# Nanobody variants against a blue copper domain protein

The target was a blue (type 1) copper domain-containing protein from Nitrospirillum.

Target sequence: MPSHKAFFALVMAAGMTTVFVAGQGQAATIVVIEKDRALAPTHLQIVQGDTVVFRNEDGMPHRLTLRAAGRTWSLDIQRQGQERTQDFAEAGHIDVMCDFHPQMTMTIDVVKDIPGQAPGRY

Starting nanobody (VHH), numbered sequentially along the chain: QVQLVESGGGLVQPGGSLRLSCAASGFTISDYIMTWVRQAPGKGPEWIATILPDGRTFYDDSTKGRFTISRDNAKNTLYLQMTSLKPEDTALYYCAKEDDSGTSDDEGGLMYRGPGTQVTVSS

In silico complex, binder last:
């Protein structure tokens, strides 16, 4: 069950057509592991609005830099055991690399959430 | 045997400058990722700056523009040039070498550090 769908108080009333749309692909949280100077998985496909948690399981620091279509930004440094969270609001292709370890890379493809047929609504 | 020895710390007034040195032996510093870290009493370690084998440098935002990491490969020595020092820069400063031994089998890599040099910024 999604974390928070608008519930329907549907019901309720007979003889009325009420259509409530529950979105497919409610925001998910995906964990990416940094270990052995590598990112796992090395390729990830997610839906707009998903969140990725990058978790450093190495003993050395990592600092991830993300690049999309003409935009580059870095997450705060991660010491052992630290996590950094990134939301992905726009569809597109993201390259991820560690500033310190050139072979430590992955890609993320963010796809649009396709409006579904009204799934069961509330 | 791997050894790192920091020096150059001391007492300095706010607005002052210091250059810290980290003399390395037992390995060639230009072959490894080298890092400066500081730790104030009662606080966790704080990353300051990193220099890669290819010479690229990276800095924590709080000290960027005031602190500069560099190295002299002929002397096998890492430096941290600090300027515009503030009381909040007071800490034990140490350098660290990334050690990649055991990474193929480990749950994580290792960092080797020196004992550090104290920097105290006080009026």
């Amino acid at each position: 069950m999604p974390s928070h769908k608008a519930f329907f108080a549907l019901v309720m009333a007979a003889g009325m057509t009420t259509v409530f749309v529950a979105g497919q692909g409610q925001a998910a949280t995906i964990v990416v592991i940094e270990k052995d100077r590598a990112l796992a998985p090395t390729h990830l496909q997610i839906v707009q609005g998903d969140t990725v948690v990058f978790r450093n399981e190495d003993g050395m620091p990592h600092r991830l830099t993300l690049r999309a279509a003409g935009r580059t930004w870095s997450l705060d440094i991660q010491r052992q055991g630290q996590e950094r969270t990134q939301d992905f609001a726009e569809a597109g292709h993201i390259d991820v690399m560690c500033d310190f370890h050139p072979q430590m890379t992955m890609t993320i493809d963010v796809v649009k959430d396709i409006p579904g047929q009204a799934p069961g609504r509330y | 045997q791997v050894q790192l020895v920091e020096s150059g710390g001391g007492l300095v007034q706010p607005g002052g400058s210091l250059r810290l040195s980290c003399a390395a032996s037992g390995f060639t510093i230009s072959d490894y990722i080298m890092t400066w870290v500081r730790q104030a009493p009662g606080k966790g370690p704080e990353w300051i700056a990193t220099i890669l084998p290819d010479g690229r440098t990276f800095y924590d935002d709080s000290t960027k523009g005031r602190f500069t990491i560099s190295r002299d490969n002929a002397k096998n020595t890492l430096y941290l040039q600090m300027t515009s020092l503030k009381p909040e820069d007071t800490a034990l400063y140490y350098c660290a070498k990334e050690d990649d031994s055991g990474t193929s089998d480990d749950e994580g890599g290792l960092m080797y550090r020196g004992p550090g040099t104290q920097v105290t910024v006080s009026s």

All structures were computer models, and the effects on binding were predicted from their interfaces rather than measured.

## CDR3 and the patch around target F100

In trial 1, the binder with E107W was a predicted match for the starting design, which served as the first baseline. Neither the glutamate nor the tryptophan at this CDR3 position kept a stable contact with the target, so the large ring apparently found nothing to rest against. The substitution was not kept.

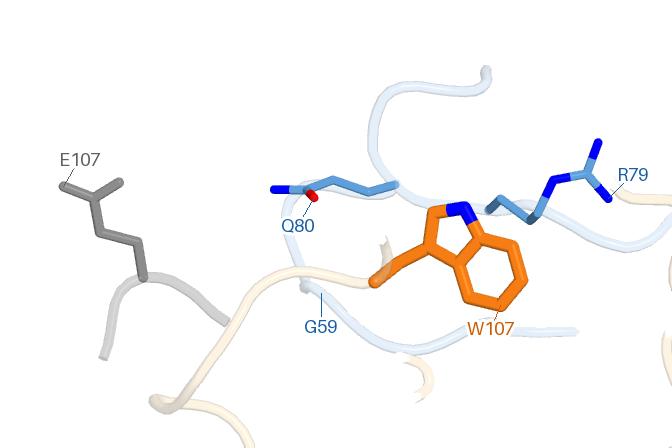
E107W with target G59, R79 and Q80, the old binder laid onto the new pose; close-ups show the old side chain in gray, the new in orange and target residues in blue. Here and below, any dashes link polar atoms that lie close in one sampled model; the description keeps to bonds found in a majority of the models.

Trial 2 introduced F58L+T103S, which underperformed the baseline in predicted binding. Binder F58 in CDR2 had packed against target D99 and F100, while T103 in CDR3 had only grazed target D36. The variant could not be placed reliably on the target and was dropped. Loss of the aromatic ring was a plausible cause, although this trial did not separate the two substitutions.

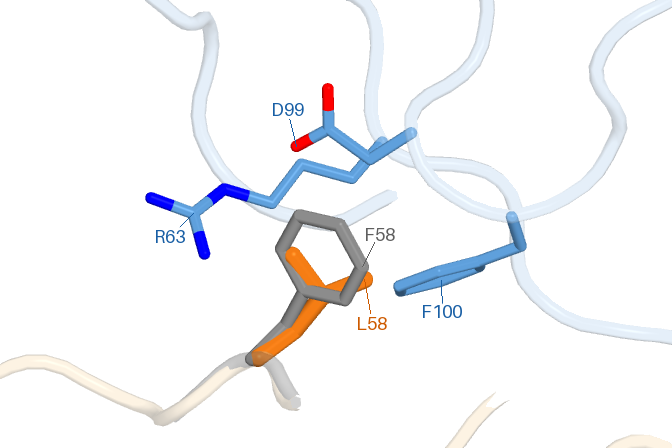
F58L with target R63, D99 and F100, the variant laid onto the earlier design's pose.

Following D99H in trial 3, the binder was expected to bind less tightly, and the baseline stood. This CDR3 aspartate had made slight contact with target R37, whereas the histidine variant had no dependable pose. Removing a negative charge near an arginine may have weakened an attraction that needed little direct contact.

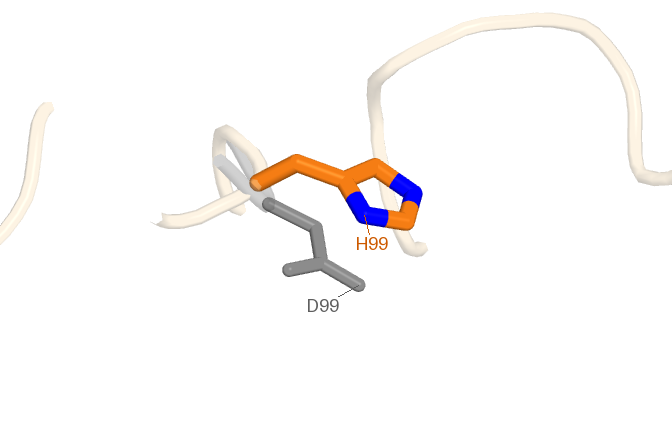
Close-up of D99H in the binder.

Adding I33D in trial 4 made predicted binding weaker. In CDR1, I33 had rested against target F100 and H101; with aspartate, the binding arrangement became uncertain. A carboxylate is costly to strip of water, and it probably suited these rings less well than a nonpolar side chain did. Isoleucine was retained.

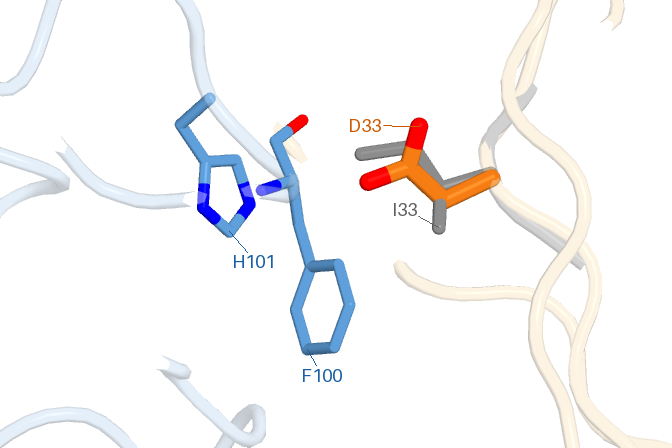
I33D with target F100 and H101, the variant laid onto the earlier design's pose.

## The end of CDR3 and the CDR2 contact

In trial 5, the L110Y variant was computed to bind more tightly than the baseline. The leucine, late in CDR3, had no lasting target contact, while the tyrosine brushed target G59. The longer aromatic side chain may have reached this loop more easily, though so light a touch did not fully explain the gain. L110Y was carried forward.

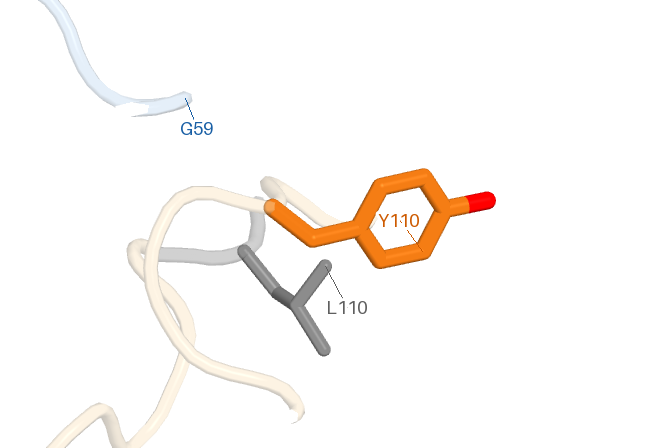
L110Y in the binder, with target G59.

In trial 6, the binder with F58L alone was a far weaker predicted binder than the new baseline. The phenylalanine had lain against target D99 and F100, and the leucine variant again lacked a convincing pose. Leucine is also hydrophobic, so the result suggested that the size or flat face of the ring mattered here. F58 stayed.

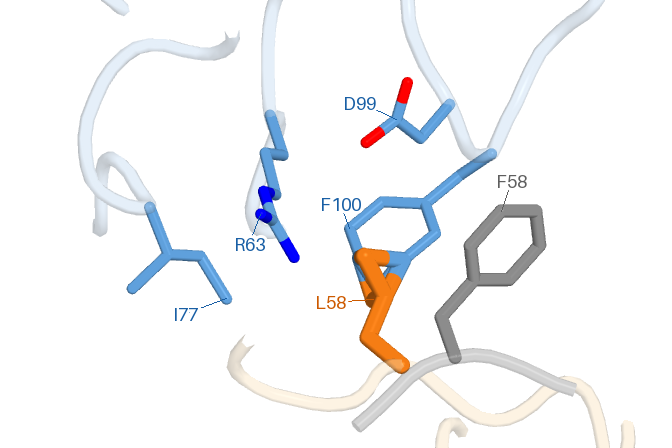
F58L in the binder, with target R63, I77, D99 and F100.

Trial 7 introduced M111D, which outperformed the baseline in modelled binding. The CDR3 methionine had packed against target M60 and P61, but the aspartate formed a salt bridge with target R37. Elsewhere, binder W47 gained packing on target P61, binder F58 reached target I77, and binder D60 paired with target R79. Binder I33 lost its contact with target F100, as did binder E98 with target M60. The new charge pairs and packing apparently outweighed these losses, and M111D joined the baseline.

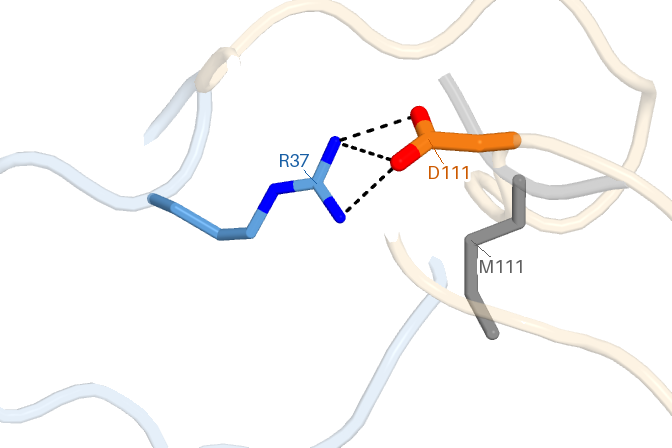
M111D with target R37, the old binder laid onto the new pose.

## The body of CDR3 and the edge of CDR2

Following S101W in trial 8, the binder was predicted to hold the target less tightly. The CDR3 serine had skimmed target R37, and the tryptophan packed against target P102 instead. A new contact therefore did not guarantee a gain; the bulky ring may have disturbed the neighboring acidic residues of the loop. Serine was kept.

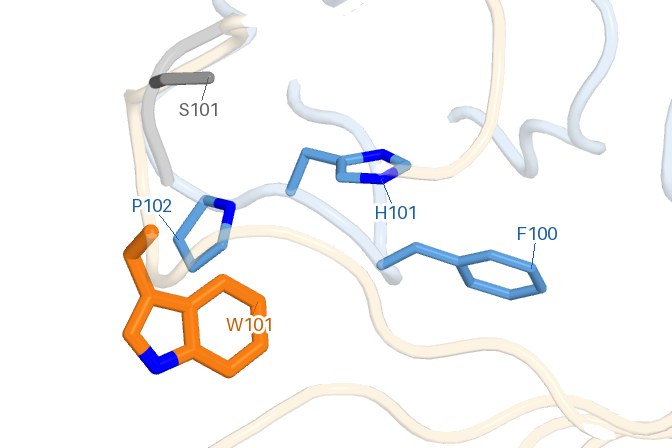
S101W with target F100, H101 and P102, the old binder laid onto the new pose.

Adding E107N+G108F in trial 9 made computed binding tighter. Binder position 107 still had no persistent partner. G108 had lightly touched target G59 and M60, and F108 grazed only G59, while binder E98 regained its packing on target M60. Replacing glycine restricts a backbone, so the benefit may have come through the shape of CDR3, but neither substitution could be credited alone. Both entered the baseline.

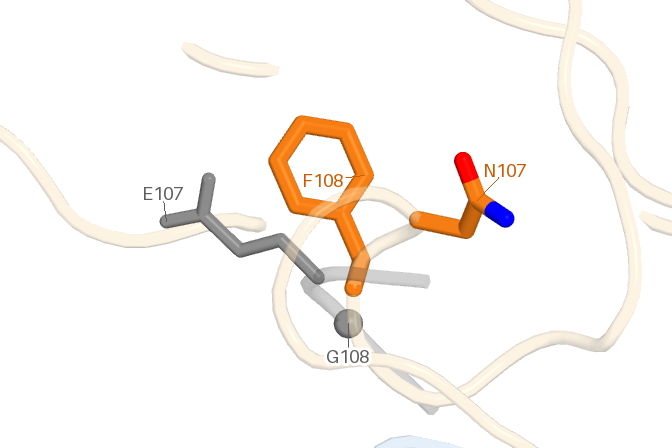
Close-up of E107N+G108F in the binder.

In trial 10, the D100E variant and the baseline were predicted to bind about equally. Binder D100 in CDR3 had formed a salt bridge with target R37, which the longer glutamate only brushed. That particular bridge seemed dispensable, at least while the negative charge remained nearby. The baseline kept its aspartate.

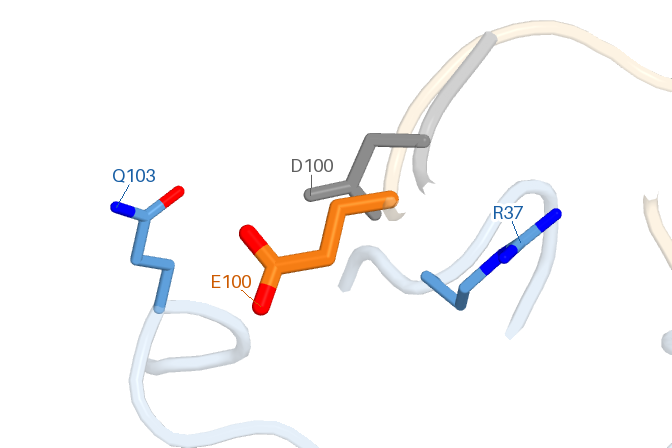
D100E in the binder, with target R37 and Q103.

In trial 11, the binder with Y59N was comparable to the baseline in predicted affinity and was not adopted. Both tyrosine and asparagine at this CDR2 position made only marginal contact with target I77. Unlike the ring of its neighbor F58, this one appeared to contribute little.

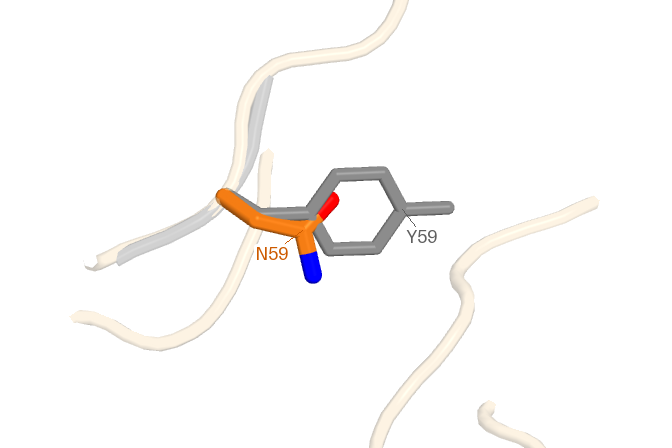
Close-up of Y59N in the binder.

## CDR3 beside target R37, and CDR1

Trial 12 introduced G102R+G109A, both in CDR3, which fell short of the baseline in modelled binding. G102 had grazed target R37, while the arginine found no regular partner. A109 kept the glycine's light contacts with target G59 and M60 and added one with R37. Hydrogen bonds appeared from binder R56 to the backbone of target D99 and from the backbone of binder D99 to target R37, but binder D111 lost its salt bridge to R37. That loss, or the extra positive charge, may have been responsible. Neither substitution was kept.

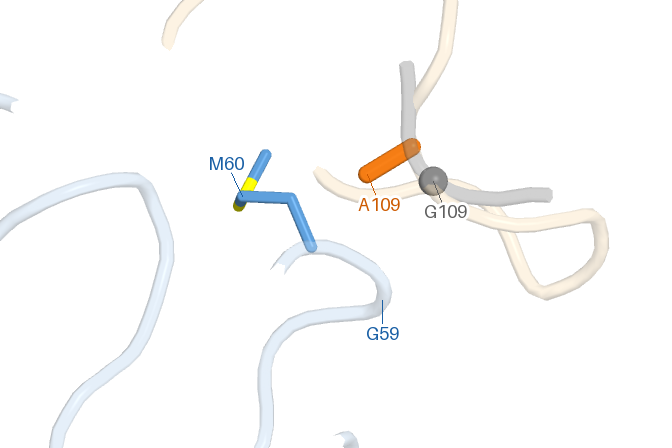
G109A in the binder, with target G59 and M60.

Following D111Y in trial 13, the binder was expected to bind less tightly. The salt bridge to target R37 disappeared, and the tyrosine made no sustained contact. The two hydrogen bonds seen in trial 12 formed again, and binder F58 gained packing on target R63, evidently without compensating. Aspartate, which stayed, had now fared better than both methionine and tyrosine, suggesting that charge was more useful here than bulk.

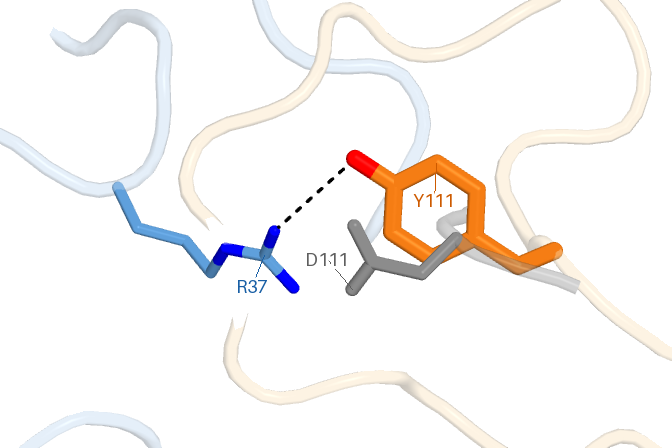
D111Y in the binder, with target R37.

Adding D100S+F108R in trial 14 weakened predicted binding, leaving the baseline unchanged. Serine gave up the aspartate's salt bridge to target R37 and found no other partner. R108 brushed target G59 and M60, where F108 had brushed only G59, and binder R56 again hydrogen-bonded to the backbone of target D99. Because D100E had lost the same bridge without penalty, likelier causes were a less negative CDR3 or the missing phenylalanine, which this pair could not distinguish.

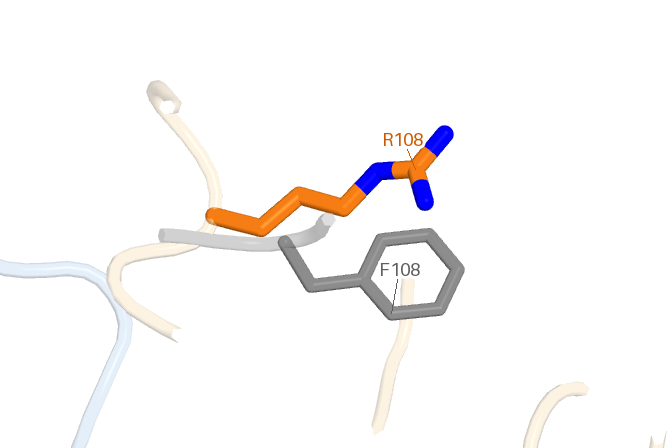
Close-up of F108R in the binder.

In trial 15, the E98Y variant was computed to bind far more weakly than the baseline. Binder E98 in CDR3 had formed a salt bridge with target R37, packed against target M60 and H101, and hydrogen-bonded to H101. The tyrosine variant yielded no trustworthy pose. A bulky, neutral ring probably could not reproduce this combination of charge and fit, and E98 was retained.

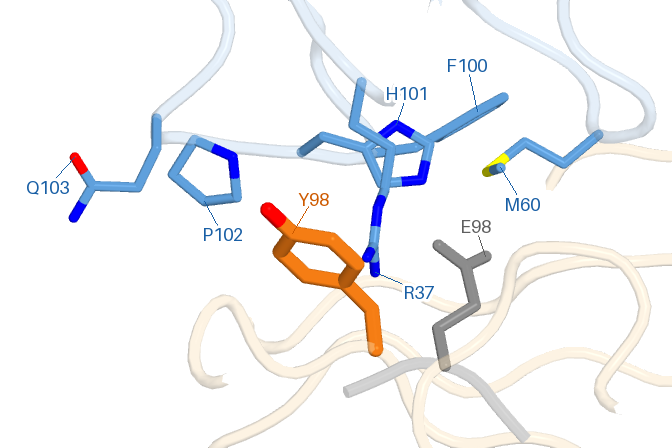
E98Y in the binder, with target R37, M60, F100, H101, P102 and Q103.

In trial 16, the binder with S30K was about level with the baseline in predicted binding. Neither residue at this CDR1 position engaged the target consistently, which probably explained why a positive charge was tolerated. The substitution was not carried forward.

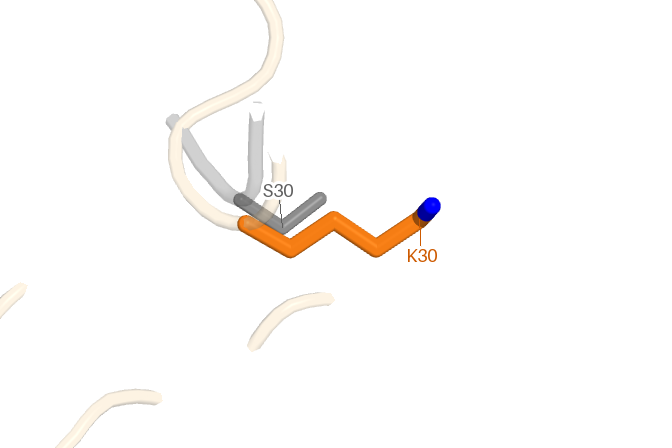
Close-up of S30K in the binder.

## The whole interface

The best design came from trial 9 and carried E107N+G108F+L110Y+M111D. It ranked far above the start in predicted binding, and its interface was modelled with confidence.

Final sequence: QVQLVESGGGLVQPGGSLRLSCAASGFTISDYIMTWVRQAPGKGPEWIATILPDGRTFYDDSTKGRFTISRDNAKNTLYLQMTSLKPEDTALYYCAKEDDSGTSDDNFGYDYRGPGTQVTVSS

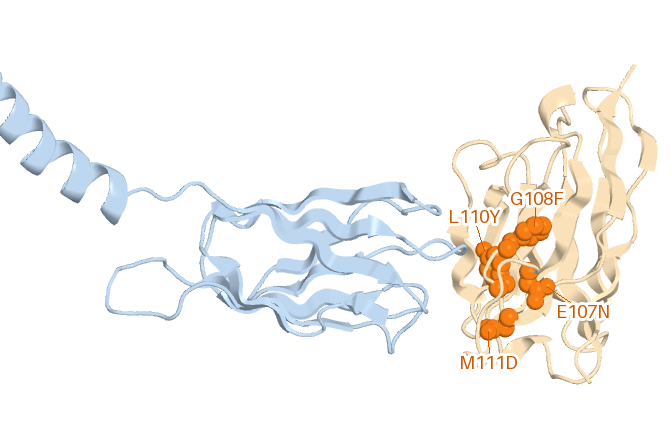
The final complex, with the target in pale blue, the binder in pale orange and the side chains that differ from the start as orange spheres.

At this site, built from target loops, the predictions favored an acidic CDR3 around target R37. Binder E98, D100 and D111 all formed salt bridges with it, and E98 also engaged target M60 and H101. Glutamate was preferred at position 98 and aspartate at 111, while either acid served at 100. In the framework, binder D60 supplied a further charge pair with target R79.

The predictions also favored aromatic and nonpolar side chains beside these charges. Binder F58 lay on target I77 and F100, binder W47 on target P61 and I77, binder L52 on target F100, and binder Y110 on target M60. The trials supported the rings at 58 and 110, and N107 with F108 as a pair; binder W47, L52 and D60 were never varied.

The changes to avoid, by these predictions, were chiefly leucine at binder position 58 and tyrosine at 98. Also disfavored were removing other acids near target R37, placing aspartate at 33 or tryptophan at 101, and both pairs of substitutions that brought arginine into CDR3.